The target is the bacterial sulfurtransferase TusA, whose residues carry no prefix: MRTVDARGLSCPEPVILTKKALEAGESMYQILVDNPTAKENVTRFATHQGYKVSYKEESEDYILTLKK

The starting antibody Fv, with heavy (H:) and light (L:) chains each numbered sequentially: VH: QVQLVQSGAEVKKPGSSVKVSCKASGGTSTVSIASWVRQAPGQGLEYLGWINVSYGIPKYNEKFKGRVTITADKSTSTAYMELSSLRSEDTAVYYCARLIFNIITGTYGHYWGQGTMVTVSS VL: DVVMTQSPLSLPVTLGQPASISCRSSQSLVLSPDYQGLYWFQQRPGQSPRRLIYKASKLDSGVPDRFSGSGSGTDFTLKISRVEAEDVGVYYCMQKLEGSRTFGQGTKLEIK

Folding the sequences together gives this model.
């Protein structure tokens, strides 16, 4: 499972980093974001790419899990 | 347990620069955001900026943009803050704070370094 | 340029009594219905700051439950239900909106 730490970054960087990571073609990813806008945008992007997206809150952050 | 260790105190002349380091224990299994906060003697906290250590992408408080440079070395889990064109009002304790996530264990924590005193005097 | 204003700046309190610190933001800190970018920090004498509260009302790990945070939008409050000797120090609110972070001036809590 590949981990992408997109915390501290503003639109559009979290989606850009996620897009680059998905080029590896792995079946499972973990994406860390630190705001609800980034959570929504990465979720929408990954869903459009065919992934099932779940998340959990850890302190102030969101840890997204992307599965195909 | 994660520890943050900052570089030692510095005495600087006006017009010079200072570079403070902040190293996290925890090895290559961690990812983090490193924040820099300063406190002038008898004063409150002031935010300088932060960096995503994994990608080396900094953000700055606009007040310090142009004088502060924040960088990171992912391989050593070390963040750096450099402040240029120093003035006497830059005399302060400089703190690093890190939001750390261990990608193997899932351990999450918010940690502060011990602070680095920077004194700017003639 | 988000301005954070705390009151009072000095807060003498009797041991065992409640304490309340106000923080006001020049802009709304609502990022979503469940997410407000308001944080509280404590700095004990001679120590580095530590985070107490995140997302306006969530206690950080290891923070005693006598601390609580409340408020919405631009007006926020940190409460200590029963002040203990170890609570002496300076308390700061901080905003965290996308792309900016600003501290309030601090509130010095002292035992009288």
């Amino acid at each position: 499972m590949r981990t992408v730490d997109a915390r501290g970054l503003s639109c559009p960087e979290p989606v850009i980093l996620t897009k680059k990571a998905l080029e590896a073609g792995e079946s499972m990813y973990q994406i860390l974001v630190d705001n609800p806008t980034a959570k929504e945008n990465v979720t929408r992007f990954a869903t459009h790419q065919g992934y099932k997206v779940s998340y959990k809150e850890e302190s102030e952050d969101y840890i997204l899990t992307l599965k195909k | 347990q994660v520890q943050l260790v900052q570089s030692g105190a510095e005495v600087k002349k006006p017009g010079s620069s200072v570079k403070v380091s902040c190293k996290a224990s925890g090895g290559t299994s961690t990812v983090s955001i490193a924040s820099w906060v300063r406190q002038a003697p008898g004063q409150g906290l002031e935010y300088l900026g932060w960096i995503n250590v994994s990608y080396g992408i900094p953000k700055y408080n606009e007040k310090f943009k142009g004088r502060v440079t924040i960088t990171a070395d992912k391989s050593t889990s070390t963040a750096y803050m450099e402040l240029s064109s120093l003035r006497s009002e830059d005399t302060a304790v400089y703190y690093c704070a890190r939001l750390i996530f261990n990608i193997i264990t899932g351990t999450y924590g918010h940690y502060w370094g011990q602070g680095t005193m920077v004194t700017v005097s003639s | 340029d988000v301005v954070m204003t705390q009151s009072p700046l000095s807060l003498p309190v009797t041991l065992g009594q409640p304490a309340s610190i106000s923080c006001r933001s020049s802009q709304s800190l609502v990022l979503s219905p469940d997410y407000q970018g308001l944080y509280w920090f404590q700095q004990r004498p001679g120590q580095s700051p530590r985070r107490l509260i995140y997302k306006a009302s969530k206690l950080d790990s290891g923070v005693p439950d006598r601390f609580s945070g409340s408020g919405s939008g631009t007006d926020f409050t940190l409460k200590i239900s029963r002040v203990e000797a170890e609570d002496v120090g300076v308390y700061y609110c901080m905003q965290k909106l996308e792309g900016s972070r600003t501290f309030g001036q601090g509130t010095k809590l002292e035992i009288k």

Every structure and outcome here is a computer prediction, and nothing has been measured in a lab.

Round 1. What does H:S32N, in CDR-H1, do to the starting design?

Result: Computed binding goes down. H:Ser32 only grazes the target's Asp5 and Arg7, whereas H:Asn32 rests against Asp5 and hydrogen-bonds to it. However, the backbones of H:Val31 and H:Leu99 lose their hydrogen bonds to Arg7, and H:Phe101 leaves Gln30. These losses probably outweigh the new bond. The starting design remains the reference, the best so far and the basis for the next substitution.

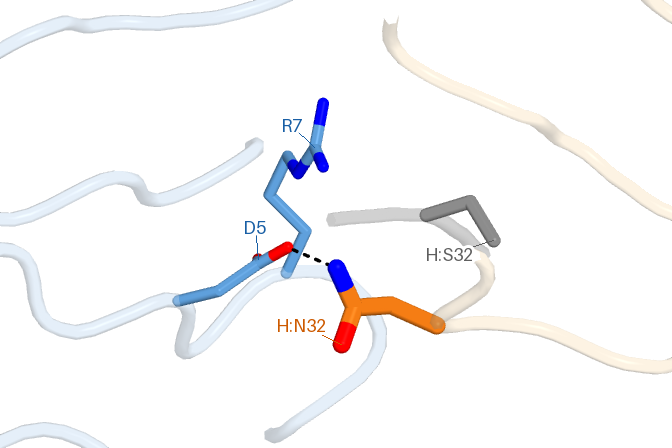
H:S32N beside Asp5 and Arg7, with the old side chain gray, the new one orange and target residues blue. Dashes in these pictures mark polar contacts in a single prediction; the text counts only contacts that most of the models share.

Round 2. How does the neighboring substitution H:V31L fare?

Result: Computed binding holds about steady. H:Val31 lies against Asp5 and bonds to Arg7 through its backbone, while leucine merely brushes Asp5. Elsewhere, H:Ile103 leaves Thr3, and H:Tyr108 trades its Ser59 contact and Asp61 hydrogen bond for contacts with Arg7 and Ile63. Gains and losses seem to cancel, and valine stays.

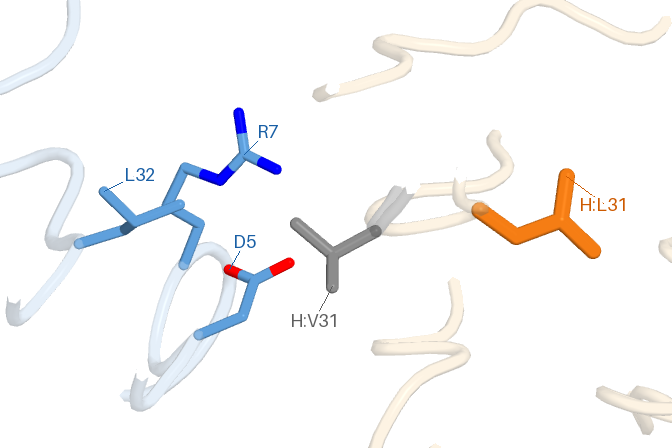
H:V31L with the target's Asp5, Arg7 and Leu32.

Round 3. What follows from L:K96H in CDR-L3?

Result: Computed binding goes down sharply. L:Lys96 forms salt bridges with Asp34 and Glu60. With histidine, the complex cannot be modelled reliably, so its contacts are unknown. Being shorter and mostly neutral, histidine is presumably a poor partner for these acids. Lysine is retained.

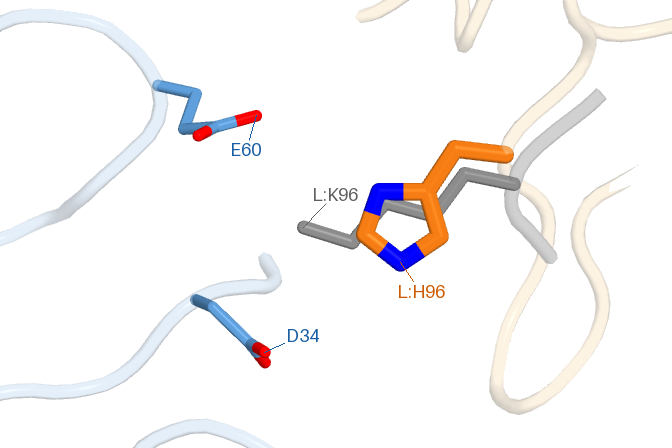
L:K96H with the target's Asp34 and Glu60.

Round 4. What happens with the CDR-L1 pair L:L31Q/L:Q36N?

Result: Computed binding goes up. L:Gln31 sits against Pro36 as the leucine did, and neither L:Gln36 nor L:Asn36 touches the target consistently. Hydrogen bonds are lost between the H:Leu99 backbone and Arg7, and between L:Tyr35 and the Glu60 backbone. The contacts do not explain the gain, and neither substitution can be credited alone. Both enter the reference.

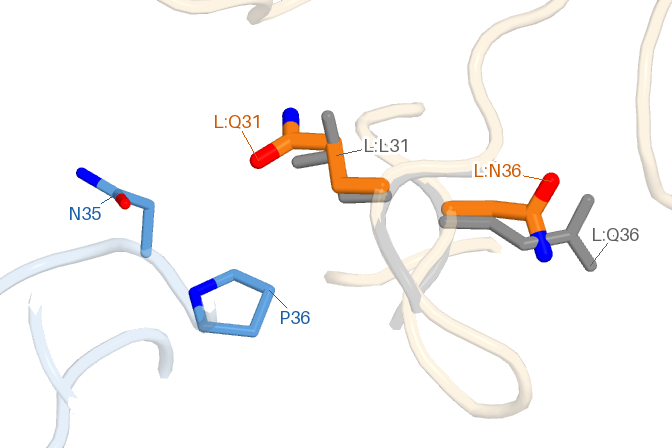
L:L31Q/L:Q36N with the target's Asn35 and Pro36.

Round 5. How does the reference respond to H:I33D in CDR-H1?

Result: Computed binding goes down by a wide margin. H:Ile33 presses against Arg7, but aspartate hardly reaches it despite the complementary charge. H:Trp50 moves onto Arg7, H:Lys59 takes over its bond to the Gly8 backbone, and L:Lys58 pairs with Glu57. Meanwhile H:Val31 loses Arg7 and H:Asn52 loses Leu9. Isoleucine's nonpolar bulk appears to help seat this target loop, and it stays.

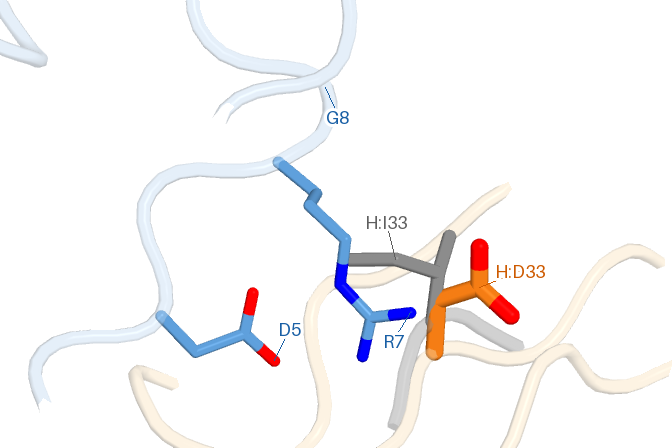
H:I33D with the target's Asp5, Arg7 and Gly8.

Round 6. What is the effect of L:Y35K in CDR-L1?

Result: Computed binding goes down. L:Tyr35 hydrogen-bonds to the Asp34 backbone and lies against Pro36 and Tyr62. Lysine instead forms a salt bridge with Glu57, while L:Gln31 loses Pro36 and L:Glu98 loses its bond to Cys11. The charge pair apparently cannot replace the aromatic ring's fit, and the reference stands.

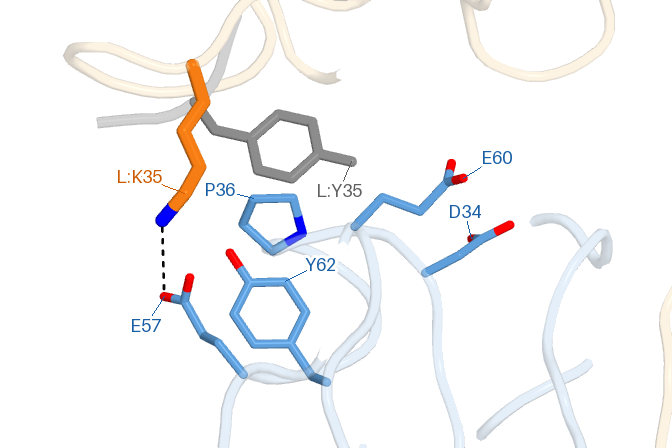
L:Y35K with the target's Asp34, Pro36, Glu57, Glu60 and Tyr62.

Round 7. What about L:K55Y in CDR-L2?

Result: Computed binding goes far down. L:Lys55 makes a salt bridge with Glu57 and rests on Glu60, whereas the tyrosine variant has no trustworthy predicted arrangement. Losing a positive charge beside these acids is a likely cause, though the ring's bulk may also matter. Lysine stays.

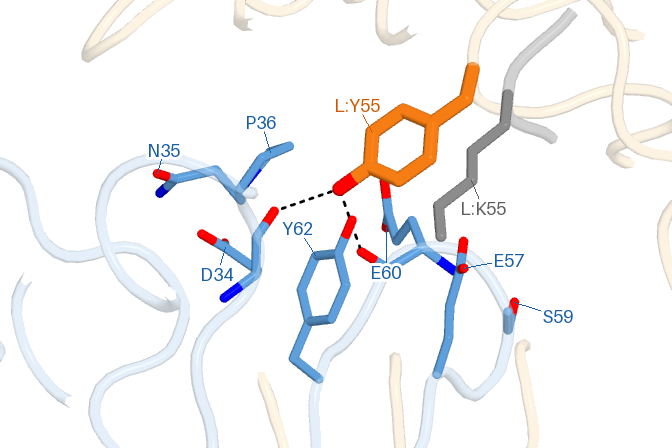
L:K55Y amid target residues including Glu57, Ser59 and Glu60.

Round 8. Where does H:S54D, in CDR-H2, take the design?

Result: Computed binding goes down steeply. H:Ser54 just skims Asp5, and aspartate puts a second negative charge there. L:Asp34 also ends up near Glu57, while H:Asn52 loses Leu9 and L:Tyr35 loses its bond to the target's Asp34. Repulsion plausibly unsettles the interface, and the substitution is dropped.

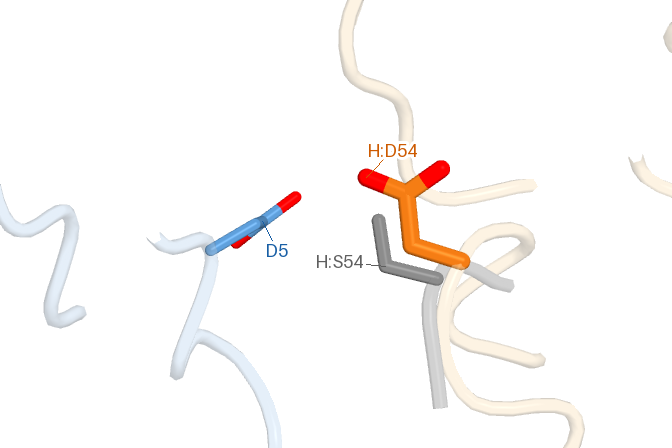
H:S54D with the target's Asp5.

Round 9. What does L:E98N do in CDR-L3?

Result: It sends computed binding down. L:Glu98 touches Ser10 and hydrogen-bonds to the Cys11 backbone, but asparagine makes no lasting contact. L:Lys58 gains a salt bridge with Glu57, yet H:Val31, H:Trp50 and H:Asn52 lose contacts with Arg7, Gly8 and Leu9, respectively. Glutamate's reach and charge may help hold this whole loop, and it is kept.

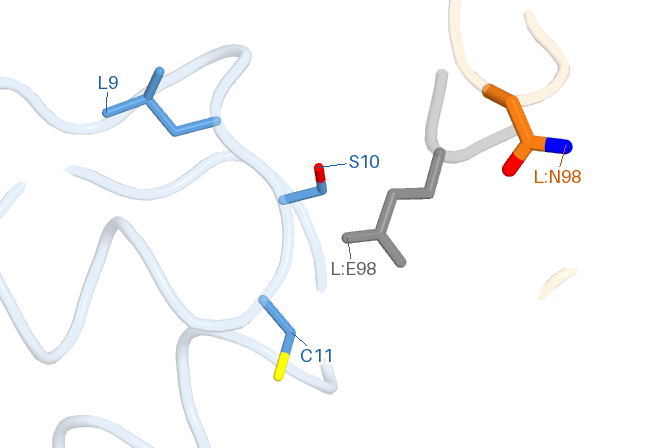
L:E98N with the target's Leu9, Ser10 and Cys11.

Round 10. How does the pair L:E98R/L:G99M compare with the reference?

Result: Computed binding goes down a long way. Neither new residue engages the target steadily, so glutamate's contacts disappear along with L:Gly99's faint touch on Ser10. H:Asn52 shifts from the backbone of Asp5 to its side chain and H:Tyr108 bonds to Arg7, but H:Val31 and H:Trp50 again lose their hydrogen bonds. Removing glutamate probably contributes, although the two effects cannot be separated. Neither substitution is kept.

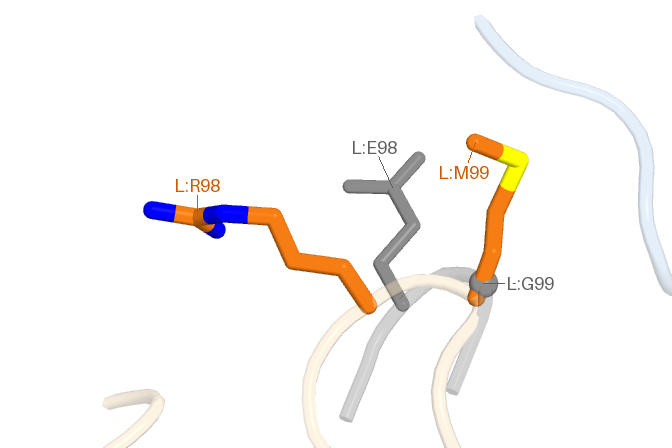
L:E98R/L:G99M, with the old binder laid onto the new pose and no target residue near enough to draw.

Round 11. And what does L:E98H give?

Result: Computed binding goes down heavily. No dependable pose emerges, so histidine's contacts cannot be read. All the replacements tried here lack glutamate's carboxylate, suggesting that this group suits the Cys11 backbone especially well. The reference is unchanged.

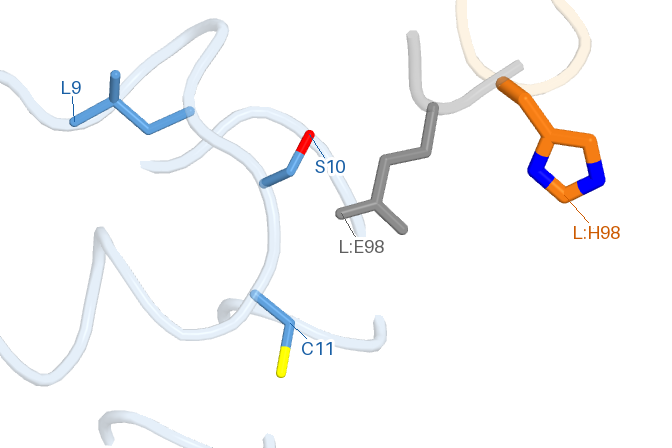
L:E98H with the target's Leu9, Ser10 and Cys11.

Round 12. What comes of H:Y108S in CDR-H3?

Result: Computed binding goes up. H:Tyr108 lies across Glu58, Ser59 and Asp61, hydrogen-bonding to the last. Serine still bonds to Asp61 and adds a bond from its own backbone to Glu58, while L:Lys96 picks up a salt bridge with Asp34. The smaller side chain may let the loop approach more closely. H:Ser108 joins the reference.

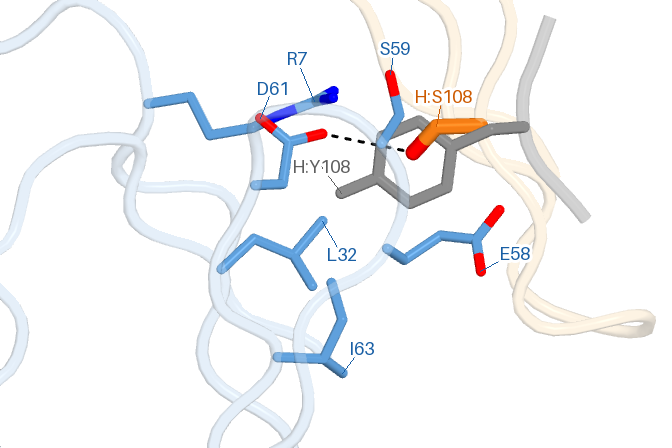
H:Y108S amid target residues including Glu58, Ser59 and Asp61.

Round 13. How does H:N52I in CDR-H2 turn out?

Result: Computed binding goes down sharply. H:Asn52 hydrogen-bonds to the backbones of Asp5 and Arg7 and touches Leu9. Isoleucine nestles against Asp5, Ala6 and Leu9, but its side chain cannot hydrogen-bond, which probably leaves polar backbone groups covered without partners. Asparagine stays.

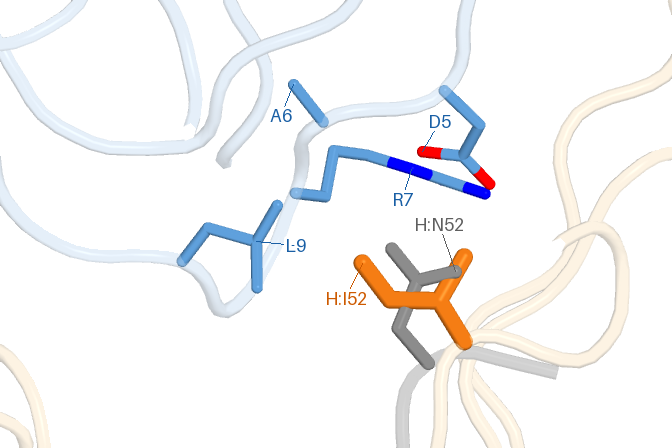
H:N52I with the target's Asp5, Ala6, Arg7 and Leu9.

Round 14. What happens with H:G106S in CDR-H3?

Result: Computed binding is essentially unchanged. H:Gly106 has only glancing contact with Lys56 and Glu58, while serine hydrogen-bonds to Gln30. That bond may merely repay the cost of shedding water or losing glycine's flexibility. The reference keeps glycine.

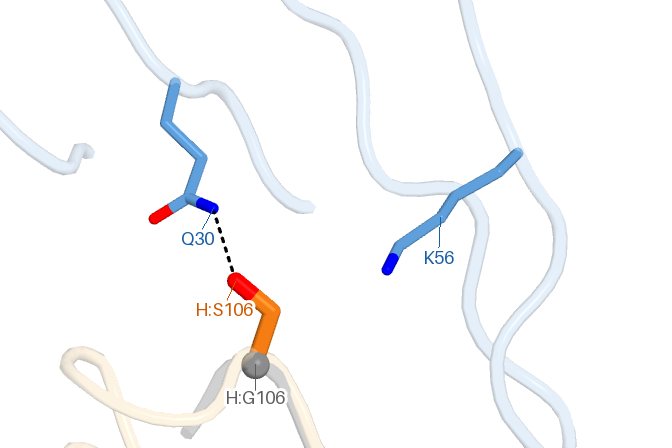
H:G106S with the target's Gln30 and Lys56.

Round 15. What is the effect of H:L99N, also in CDR-H3?

Result: Computed binding goes up. H:Leu99 leans on Arg7 and Glu60, whereas asparagine hydrogen-bonds to Glu60. An amide likely suits these charged surroundings better than a hydrocarbon does. H:Asn99 is carried forward.

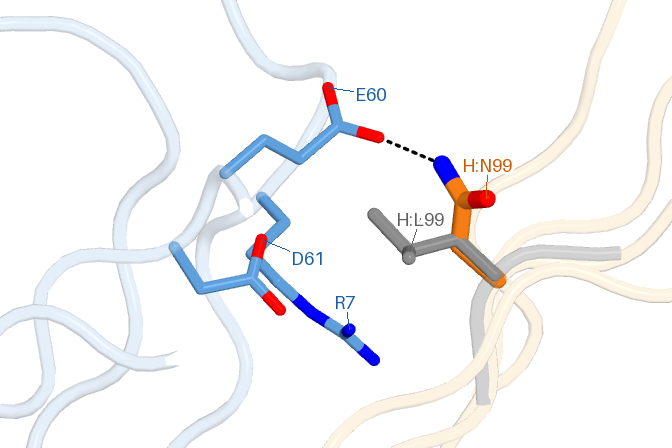
H:L99N with the target's Arg7, Glu60 and Asp61.

The best design overall carries L:L31Q/L:Q36N/H:Y108S/H:L99N, with a confidently predicted interface and computed binding far above the start: VH: QVQLVQSGAEVKKPGSSVKVSCKASGGTSTVSIASWVRQAPGQGLEYLGWINVSYGIPKYNEKFKGRVTITADKSTSTAYMELSSLRSEDTAVYYCARNIFNIITGTSGHYWGQGTMVTVSS VL: DVVMTQSPLSLPVTLGQPASISCRSSQSLVQSPDYNGLYWFQQRPGQSPRRLIYKASKLDSGVPDRFSGSGSGTDFTLKISRVEAEDVGVYYCMQKLEGSRTFGQGTKLEIK

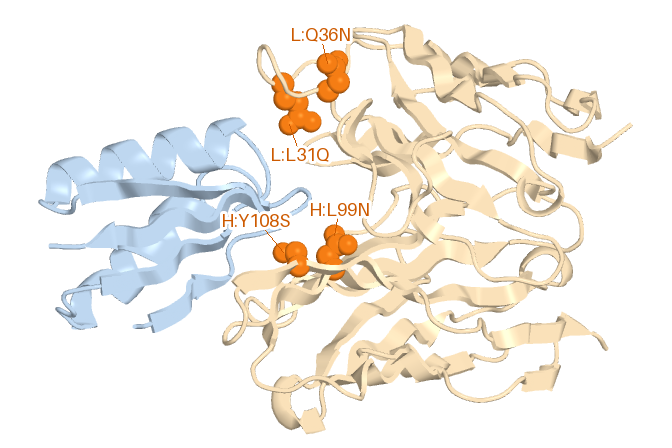
The final complex, with TusA pale blue, the binder pale orange and side chains that differ from the start as orange spheres.

Against TusA's acidic stretch from Glu57 to Asp61, the predictions favor positive charges and compact hydrogen-bonding side chains. L:Lys55 pairs with Glu57, L:Lys96 and L:Arg51 pair with Glu60, and H:Asn99 and H:Ser108 supply neutral polar partners. From Asp5 to Cys11, they favor groups that bond to the target's backbone, notably H:Asn52 and L:Glu98, alongside nonpolar H:Ile33 against Arg7.

Aromatic L:Tyr35 is preferred over lysine beside Pro36 and Tyr62, and L:Gln31 and L:Asn36 are favored as a pair. H:Phe101 covers Gln30, Leu32 and Ile63, though like L:Arg51 it goes untested. The predictions argue against replacing L:Lys55 or L:Lys96, placing an acid near Asp5, removing the backbone-bonding side chains, or gaining a new polar contact at the expense of the surrounding fit.